Biochemist: The target is an RCK C-terminal domain-containing protein from Pedobacter, possibly just one domain of it: MEKQLAKYGVPAEGIVTKLYIQRNRNSQTPYAIFTYKLNNKIWMQEVINTNSSLQVGDTLMLLCAKTDPEIFKIE

The starting binder is a nanobody, numbered sequentially along its chain: QVQLQESGGGLVQAGGSLRLSCAASGSISNIDLTGWYRQAPGKEREFVAAIIRVGNTIYADSVKGRFTISRDNAKNTVYLQMNSLKPEDTAVYYCAVLPQSEPLDLYWGQGTQVTVSS

Here is the predicted structure of the unmutated complex.
């Protein structure tokens, strides 16, 4: 994954599209789903919303593999 | 259950304009994202534009500057204003929504034909 991003990584802007909290017996985990465009397609990914700091409409700078846009990291 | 009704398609000459509408009805209380896609004969369905609940927009490169997506919250309707139309914009245009109740699954309309003549 990191090697593909180093070789084929391109910048993309992710937009936080929805938030939700997953509740388990002993924990609550906040998640954010964000949307980005790459290769003329829309992609959606889920990340842990650490400290609940992300809000719907926030933008994220992403590095995505051009060859496989589902391979990403948040920068 | 989500029901989507597209309208506003038709025949228009190159350089002309059309406005598509997508009205959502049924059991959806909120929609997190509404998108427009299109499919020409013999081609794969491609992304055109999307609007997120809080107003952010995303456009395919081929339509940026010519098409505008907008939403009327009171009517639960999303519009695609298509200006400076070209013959390559000819396609069936589909509305798709991401309802709040679904994590990632889109619900699709039946489509409306747009034909741009030279």
């Amino acid at each position: 994954m990191e090697k593909q991003l180093a070789k084929y990584g391109v910048p993309a802007e992710g937009i936080v599209t929805k938030l939700y909290i997953q509740r388990n017996r002993n924990s609550q985990t906040p998640y954010a789903i964000f949307t980005y465009k790459l290769n003329n397609k829309i992609w959606m990914q889920e990340v842990i919303n650490t400290n609940s700091s992300l809000q719907v409409g926030d933008t994220l700078m992403l590095l995505c593999a051009k060859t496989d846009p589902e391979i990403f990291k948040i920068e | 259950q989500v029901q989507l009704q597209e309208s506003g398609g038709g025949l228009v000459q190159a350089g002309g304009s059309l406005r598509l509408s997508c009205a959502a009805s049924g059991s959806i209380s909120n929609i997190d994202l509404t998108g427009w896609y299109r499919q020409a004969p013999g081609k794969e369905r491609e992304f055109v534009a999307a609007i997120i609940r809080v107003g952010n927009t995303i456009y395919a490169d081929s339509v940026k500057g010519r098409f505008t997506i907008s939403r009327d919250n009171a009517k639960n309707t999303v519009y695609l204003q298509m200006n400076s139309l070209k013959p390559e914009d000819t396609a069936v245009y589909y509305c798709a929504v991401l309802p709040q109740s679904e994590p990632l699954d889109l619900y699709w309309g039946q489509g409306t034909q747009v034909t741009v003549s030279s």

Structural biologist: Every structure and binding outcome here is a computed prediction, with no measured affinity behind it.

Biochemist: In the binder's CDR3, E102 makes a backbone hydrogen bond with target K18. Tell me if E102->D compromises binding.

Structural biologist: Yes, predicted binding is compromised. D102 keeps that bond, but binder I52 loses contact with target I15. Why a shorter acid should have that distant effect is unclear. The starting sequence remains our working design.

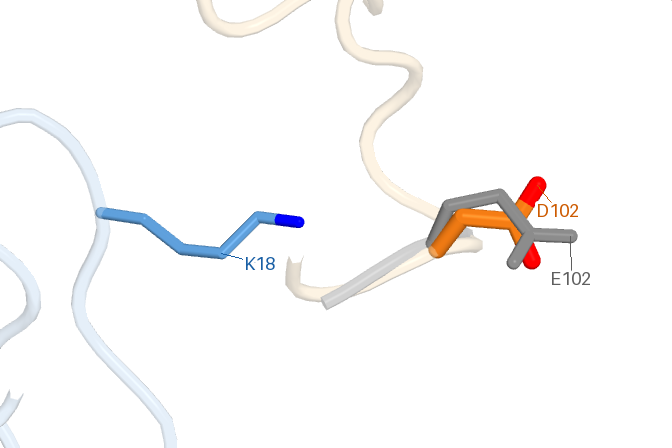
E102->D beside target K18, with the old side chain gray, the new one orange and target residues blue. These views use one predicted model apiece and draw its polar contacts as dashes; some don't hold up in repeat predictions, and the text doesn't count them.

Biochemist: L98, also in CDR3, packs against target K18 and M44. After L98->I, does the binder bind more or less avidly?

Structural biologist: Less avidly, the prediction suggests, and no reliable placement emerges. Isoleucine is equally greasy but branches closer to the backbone, so shape probably matters here. Leucine stays.

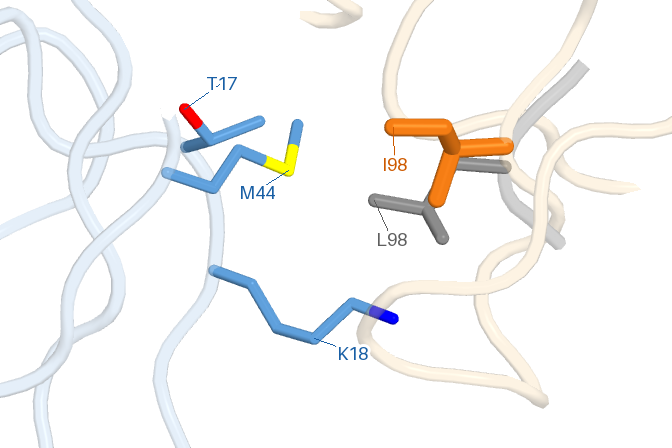
L98->I with target T17, K18 and M44.

Biochemist: Further along CDR3, L104 rests on target I33 and M44. If L104->M were adopted, would it be worth keeping?

Structural biologist: Yes, predicted binding improves. M104 keeps both contacts and adds target Q45 and E46. Its longer, unbranched side chain probably lets it lie further along that strand. It joins the working design.

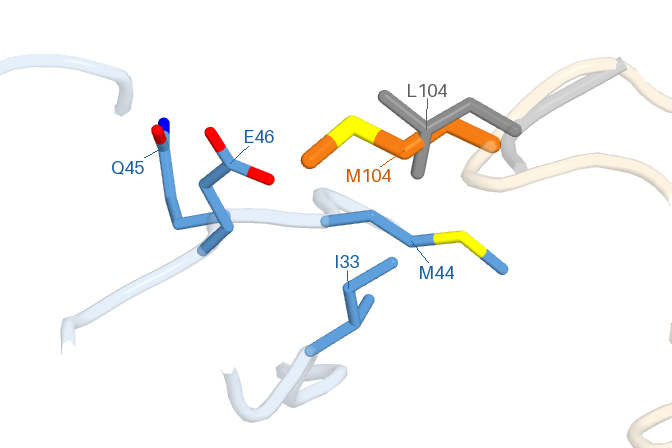
L104->M with target I33, M44, Q45 and E46.

Biochemist: Binder P103 only grazes target K18 and I33, while M104 spans I33, M44, Q45 and E46. Would P103->R together with M104->L compromise the binder's hold?

Structural biologist: Unlikely; the modelled hold stays about the same. R103 settles against target Y20, while L104 gives up Q45 and E46. A gain may be offsetting a loss, though this trial cannot separate them. We keep P103 and M104.

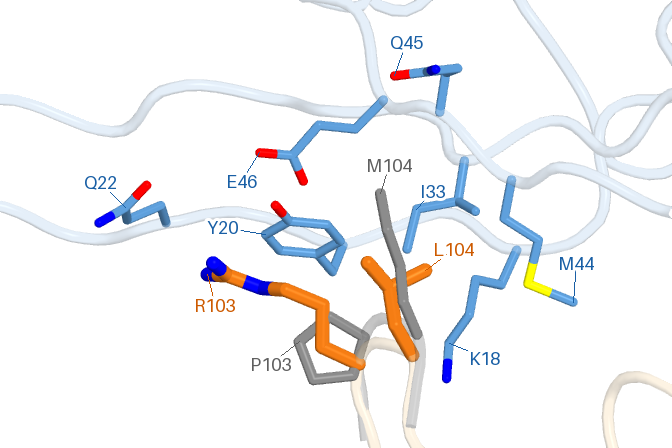
P103->R and M104->L with target Y20, I33, M44, Q45 and E46.

Biochemist: In CDR2, I58 touches target I15, T35, K37 and I42. Does I58->Y weaken the interaction?

Structural biologist: No, the predicted interaction tightens. Y58 itself packs on just T35 and I42, but its surroundings shift. Binder L33 trades target T17 for I42, framework F47 reaches target K41, and framework D61 gains a backbone hydrogen bond with target N40. The broad ring may seat the binder better against this part of the sheet. Y58 is carried forward alongside M104.

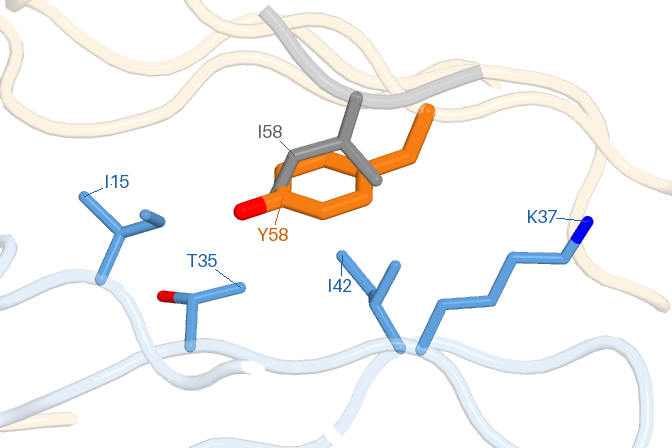
I58->Y with target I15, T35, K37 and I42.

Biochemist: Now take that Y58, on target T35 and I42, and CDR3's Q100, which has a backbone hydrogen bond with target K18. With Y58->G and Q100->R, does the variant hold on as well as before?

Structural biologist: No, it is predicted to hold on far less well, and its position is uncertain. Glycine removes the ring, and arginine brings positive charge near a lysine. Either could be responsible, and neither is kept.

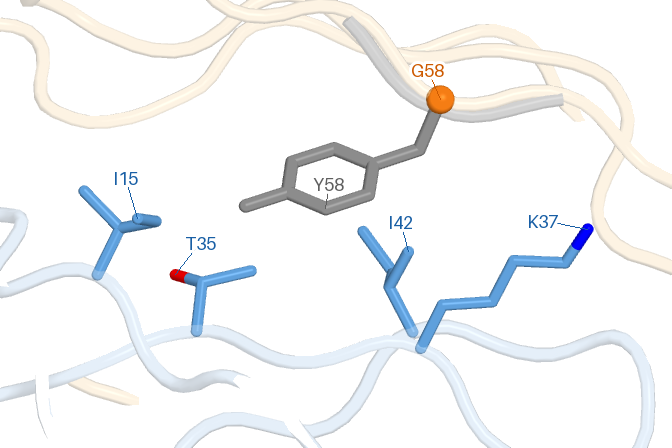
Y58->G, laid onto the earlier pose, with target I15, T35, K37 and I42.

Biochemist: With Y58 and M104 in place, binder L98 still lies against target K18 and M44. Tell me if L98->I compromises binding in this setting.

Structural biologist: Yes, severely in the prediction, again without a trustworthy pose. The gains elsewhere apparently cannot make up for altered branching here, so L98 remains.

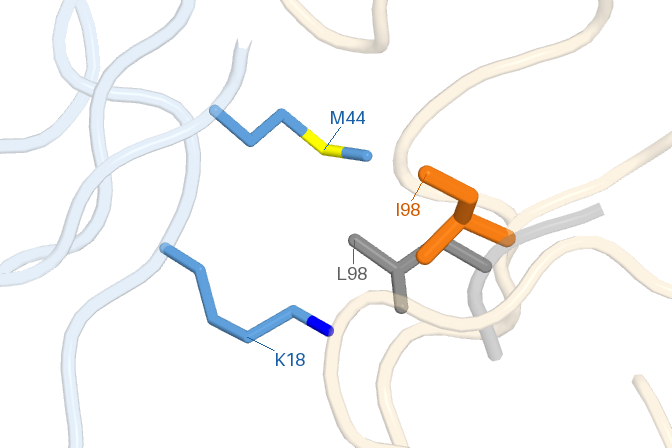
L98->I with target K18 and M44.

Biochemist: In CDR1, D32 packs against target K18 and forms a salt bridge with it. After D32->L, is binding more or less avid?

Structural biologist: Much less avid, by the model, which finds no convincing arrangement. Leucine is broadly similar in shape but uncharged, so it cannot pair with the lysine's amino group. That is probably part of the cost, and we discard it.

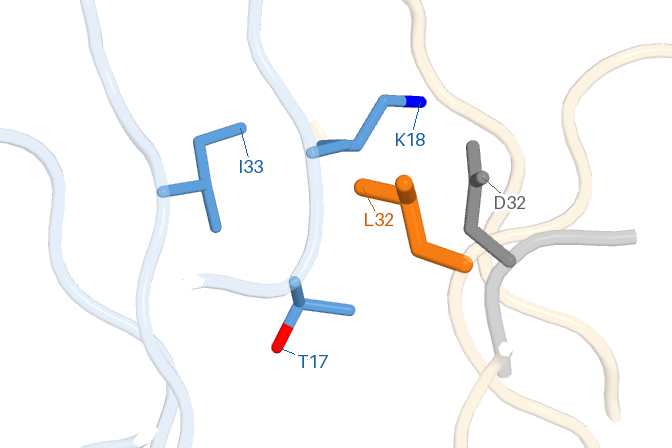
D32->L, laid onto the earlier pose, with target T17, K18 and I33.

Biochemist: If D32->F were adopted, putting a ring where that salt bridge to target K18 is, would it be worth keeping?

Structural biologist: No, predicted binding declines sharply and the docking is unresolved. Aromatic rings can interact favorably with lysine, but this one removes the charge pair and probably crowds the site too.

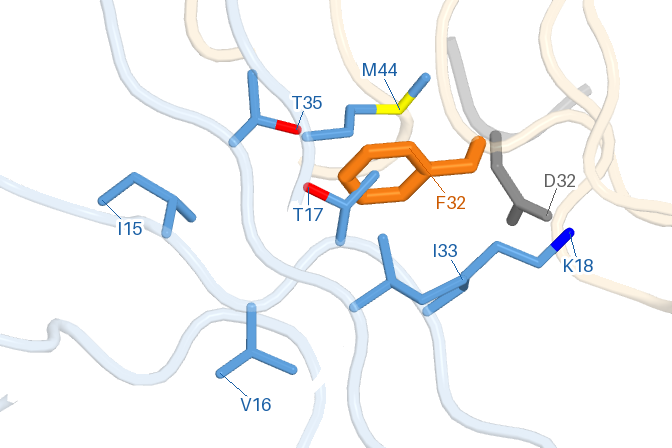
D32->F, laid onto the earlier pose, with target residues including T17, K18, I33 and M44.

Biochemist: V54 in CDR2 sits against V56, in a target loop, and the neighboring G57. Would V54->G compromise the hold?

Structural biologist: Yes, it is expected to compromise it badly, and no dependable pose remains. Glycine removes a small hydrophobic contact and makes the backbone more flexible, either of which could unsettle CDR2. We retain valine.

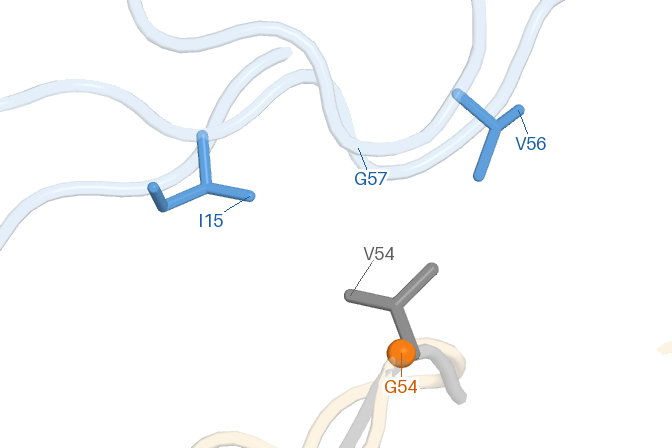
V54->G, laid onto the earlier pose, with target I15, V56 and G57.

Biochemist: Back to binder D32 and its salt bridge with target K18. Does D32->E weaken the interaction?

Structural biologist: Yes, the predicted interaction is much weaker, with no clear binding mode. Glutamate keeps the charge and adds just one methylene group, so charge alone appears insufficient. Taken with leucine and phenylalanine, this suggests the site needs an acid with aspartate's short reach. D32 stays.

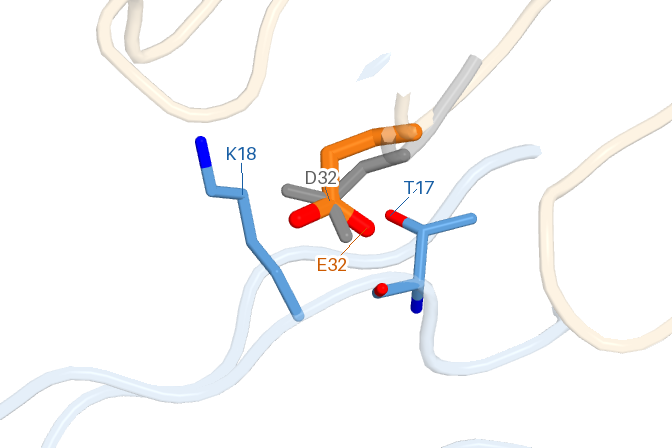
D32->E with target T17 and K18.

Biochemist: Y59 in CDR2 makes a backbone hydrogen bond with target K37. Does the Y59->R variant hold on as well as before?

Structural biologist: No, it holds on less well in the model. R59 preserves the bond, so the contacts don't explain the decline. The working design keeps tyrosine.

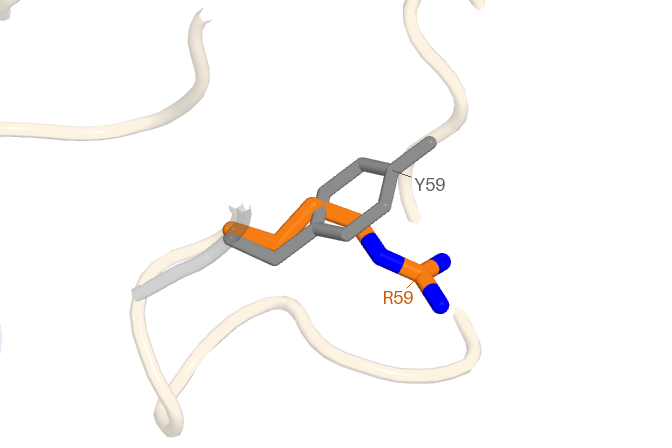
Y59->R, with no target residue close enough to be drawn.

Biochemist: Next door is binder Y58, with its ring on target T35 and I42. Tell me if Y58->N compromises binding.

Structural biologist: Yes, predicted binding suffers greatly. N58 only brushes target I15, K37 and I42. Binder L33 slips from I42 back to T17, I52 leaves I15, and D61 loses its bond to N40. New contacts from binder F47 to target K37 and binder L106 to target M44 don't compensate. Two gains that came with tyrosine are undone, suggesting that this position needs bulk and nonpolar surface. Y58 stays.

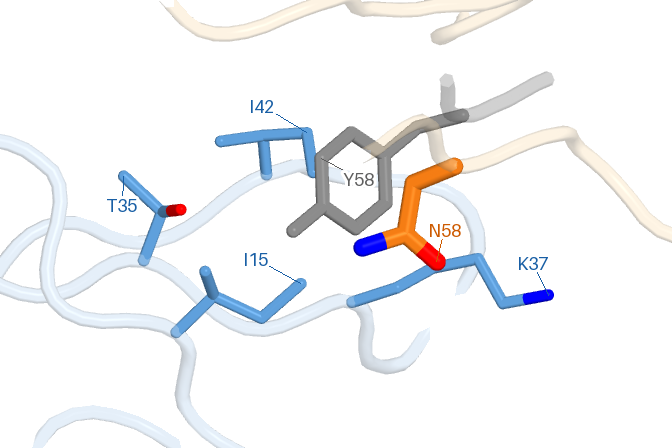
Y58->N with target I15, T35, K37 and I42.

Biochemist: R53 in CDR2 has no consistent contact with the target. After R53->E, does the binder bind more or less avidly?

Structural biologist: Far less avidly, the model suggests, and it cannot place the binder with confidence. No lost contact accounts for that. Reversing the charge might disturb the loop or the wider electrostatics, but that is speculation. We keep arginine.

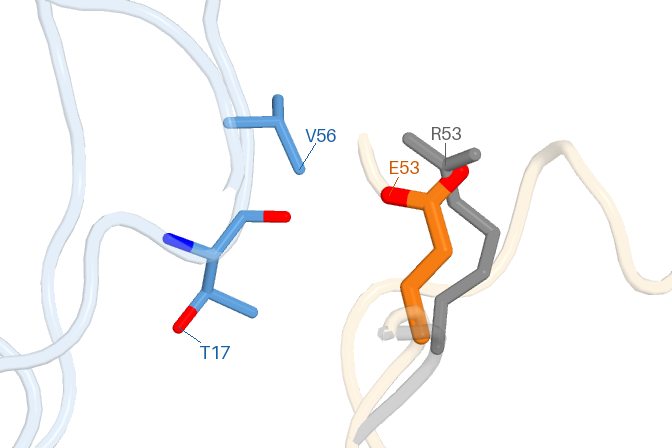
R53->E, laid onto the earlier pose, with target T17 and V56.

Biochemist: Its neighbor I52 packs against target I15 and T17. If I52->N were adopted, would it be worth keeping?

Structural biologist: No, predicted binding drops steeply, with no settled pose. Isoleucine offers hydrocarbon to I15 and to threonine's methyl group. An amide there would probably give up water without finding good hydrogen-bond partners.

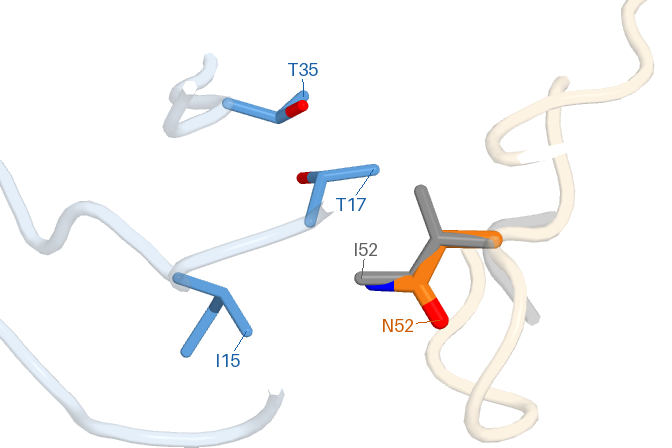
I52->N, laid onto the earlier pose, with target I15, T17 and T35.

Biochemist: In CDR3, L98 touches target K18 and M44, and P99 has a backbone hydrogen bond with K18. Would L98->Y plus P99->G compromise the hold?

Structural biologist: Yes, the expected loss is large, and the complex is poorly defined. Tyrosine may be too bulky, while glycine may loosen a backbone that proline holds in shape. We cannot assign the blame, and we drop both.

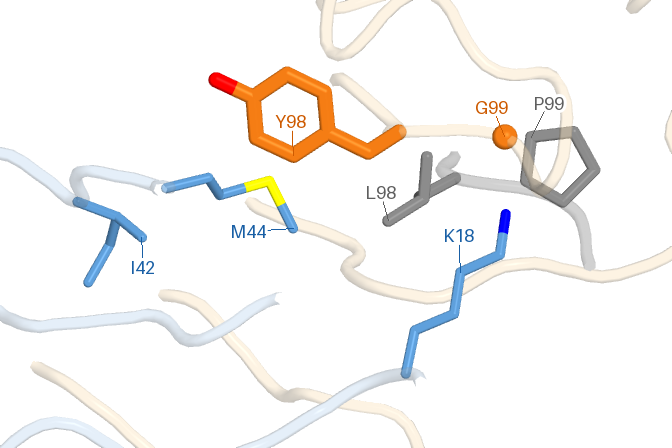
L98->Y and P99->G with target K18, I42 and M44.

Biochemist: Binder E102 has its backbone hydrogen bond with target K18, and P103 now rests on target Y20. Does combining E102->D with P103->K weaken the interaction?

Structural biologist: No, the predicted interaction tightens. D102 keeps the bond to K18. K103 packs against target Y20, Y31, I33 and E46, hydrogen-bonds to Q22 and forms a salt bridge with E46. Lysine seems suited to this patch, with a hydrocarbon stem for the nonpolar residues and a charged tip for the polar ones. Still, E102->D alone was unfavorable in the starting design and P103->K has no trial of its own, so the gain belongs to the pair. Both enter the working design.

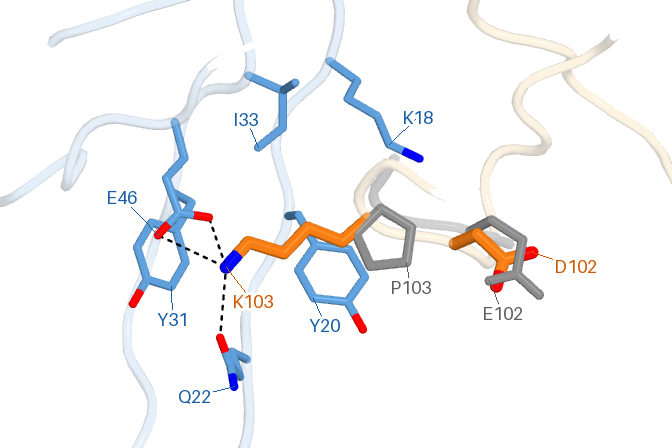
E102->D and P103->K with target K18, Y20, Q22, Y31, I33 and E46.

Biochemist: In that design, L98 is still packed against target K18 and M44. Does the L98->R variant hold on as well as before?

Structural biologist: No, its predicted hold is far poorer, and no credible pose is found. Arginine puts a long, positively charged side chain beside a lysine and a methionine, probably a mismatch in both shape and charge. Leucine is retained.

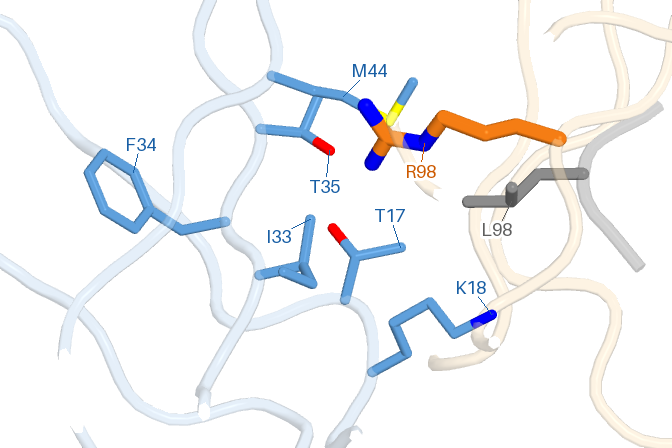
L98->R, laid onto the earlier pose, with target residues including K18, I33 and M44.

Biochemist: L33 in CDR1 packs on target I42 and M44, sharing M44 with binder L98, which also touches K18. Tell me if L33->H with L98->S compromises binding.

Structural biologist: Yes, heavily according to the prediction, which leaves the binder's placement in doubt. Both mutations put polar side chains against a greasy patch, a plausible cause, though their separate effects are unknown. Neither is adopted.

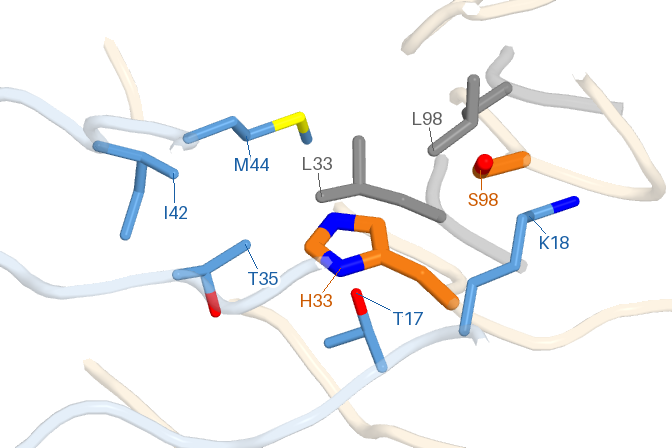
L33->H and L98->S with target T17, K18, T35, I42 and M44.

Biochemist: Which design comes out best overall?

Structural biologist: The one carrying I58->Y, E102->D, P103->K and L104->M. It is predicted to bind far better than the start, with a confidently modelled interface. Its sequence is: QVQLQESGGGLVQAGGSLRLSCAASGSISNIDLTGWYRQAPGKEREFVAAIIRVGNTYYADSVKGRFTISRDNAKNTVYLQMNSLKPEDTAVYYCAVLPQSDKMDLYWGQGTQVTVSS

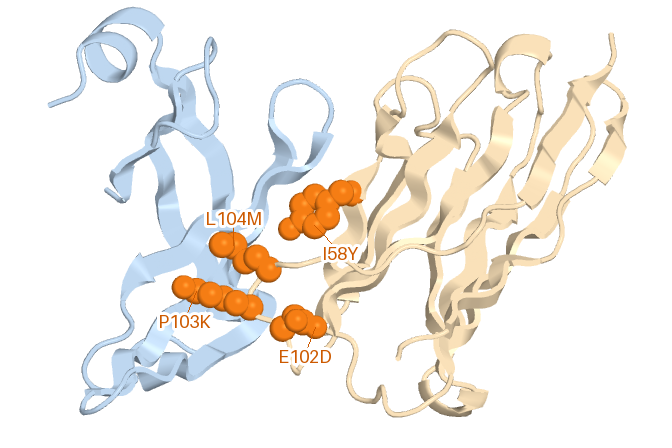
The final complex, with the target pale blue, the binder pale orange and the side chains that differ from the start as orange spheres.

Biochemist: So what does this target want from a binder?

Structural biologist: The predictions favor a binder that covers its strands and surrounds target K18. That lysine takes a salt bridge from binder D32, where the short acid beats every alternative tried, and backbone hydrogen bonds with binder P99, Q100 and D102.

Beside it, they favor closely fitted hydrophobic side chains: binder L33 and L98 around target M44, a flexible M104 over target I33, M44 and Q45, I52 on target I15 and T17, and V54 on target V56 and G57. Binder position 58 does best with tyrosine against target T35, K37 and I42. Framework F47 adds packing on target K41 and I42.

Charge pairs complete the modelled interface. Binder D61 meets target K37, and binder K103, introduced together with D102, reaches target E46 past Y20 and Y31.

The predictions argue against shrinking the hydrophobic side chains or making them polar, and against reversing the charge of binder R53 or putting arginine at 59, although direct contacts explain neither of those last two. Above all, they disfavor changing binder D32 or L98, where even the closest chemical relatives are expected to weaken binding.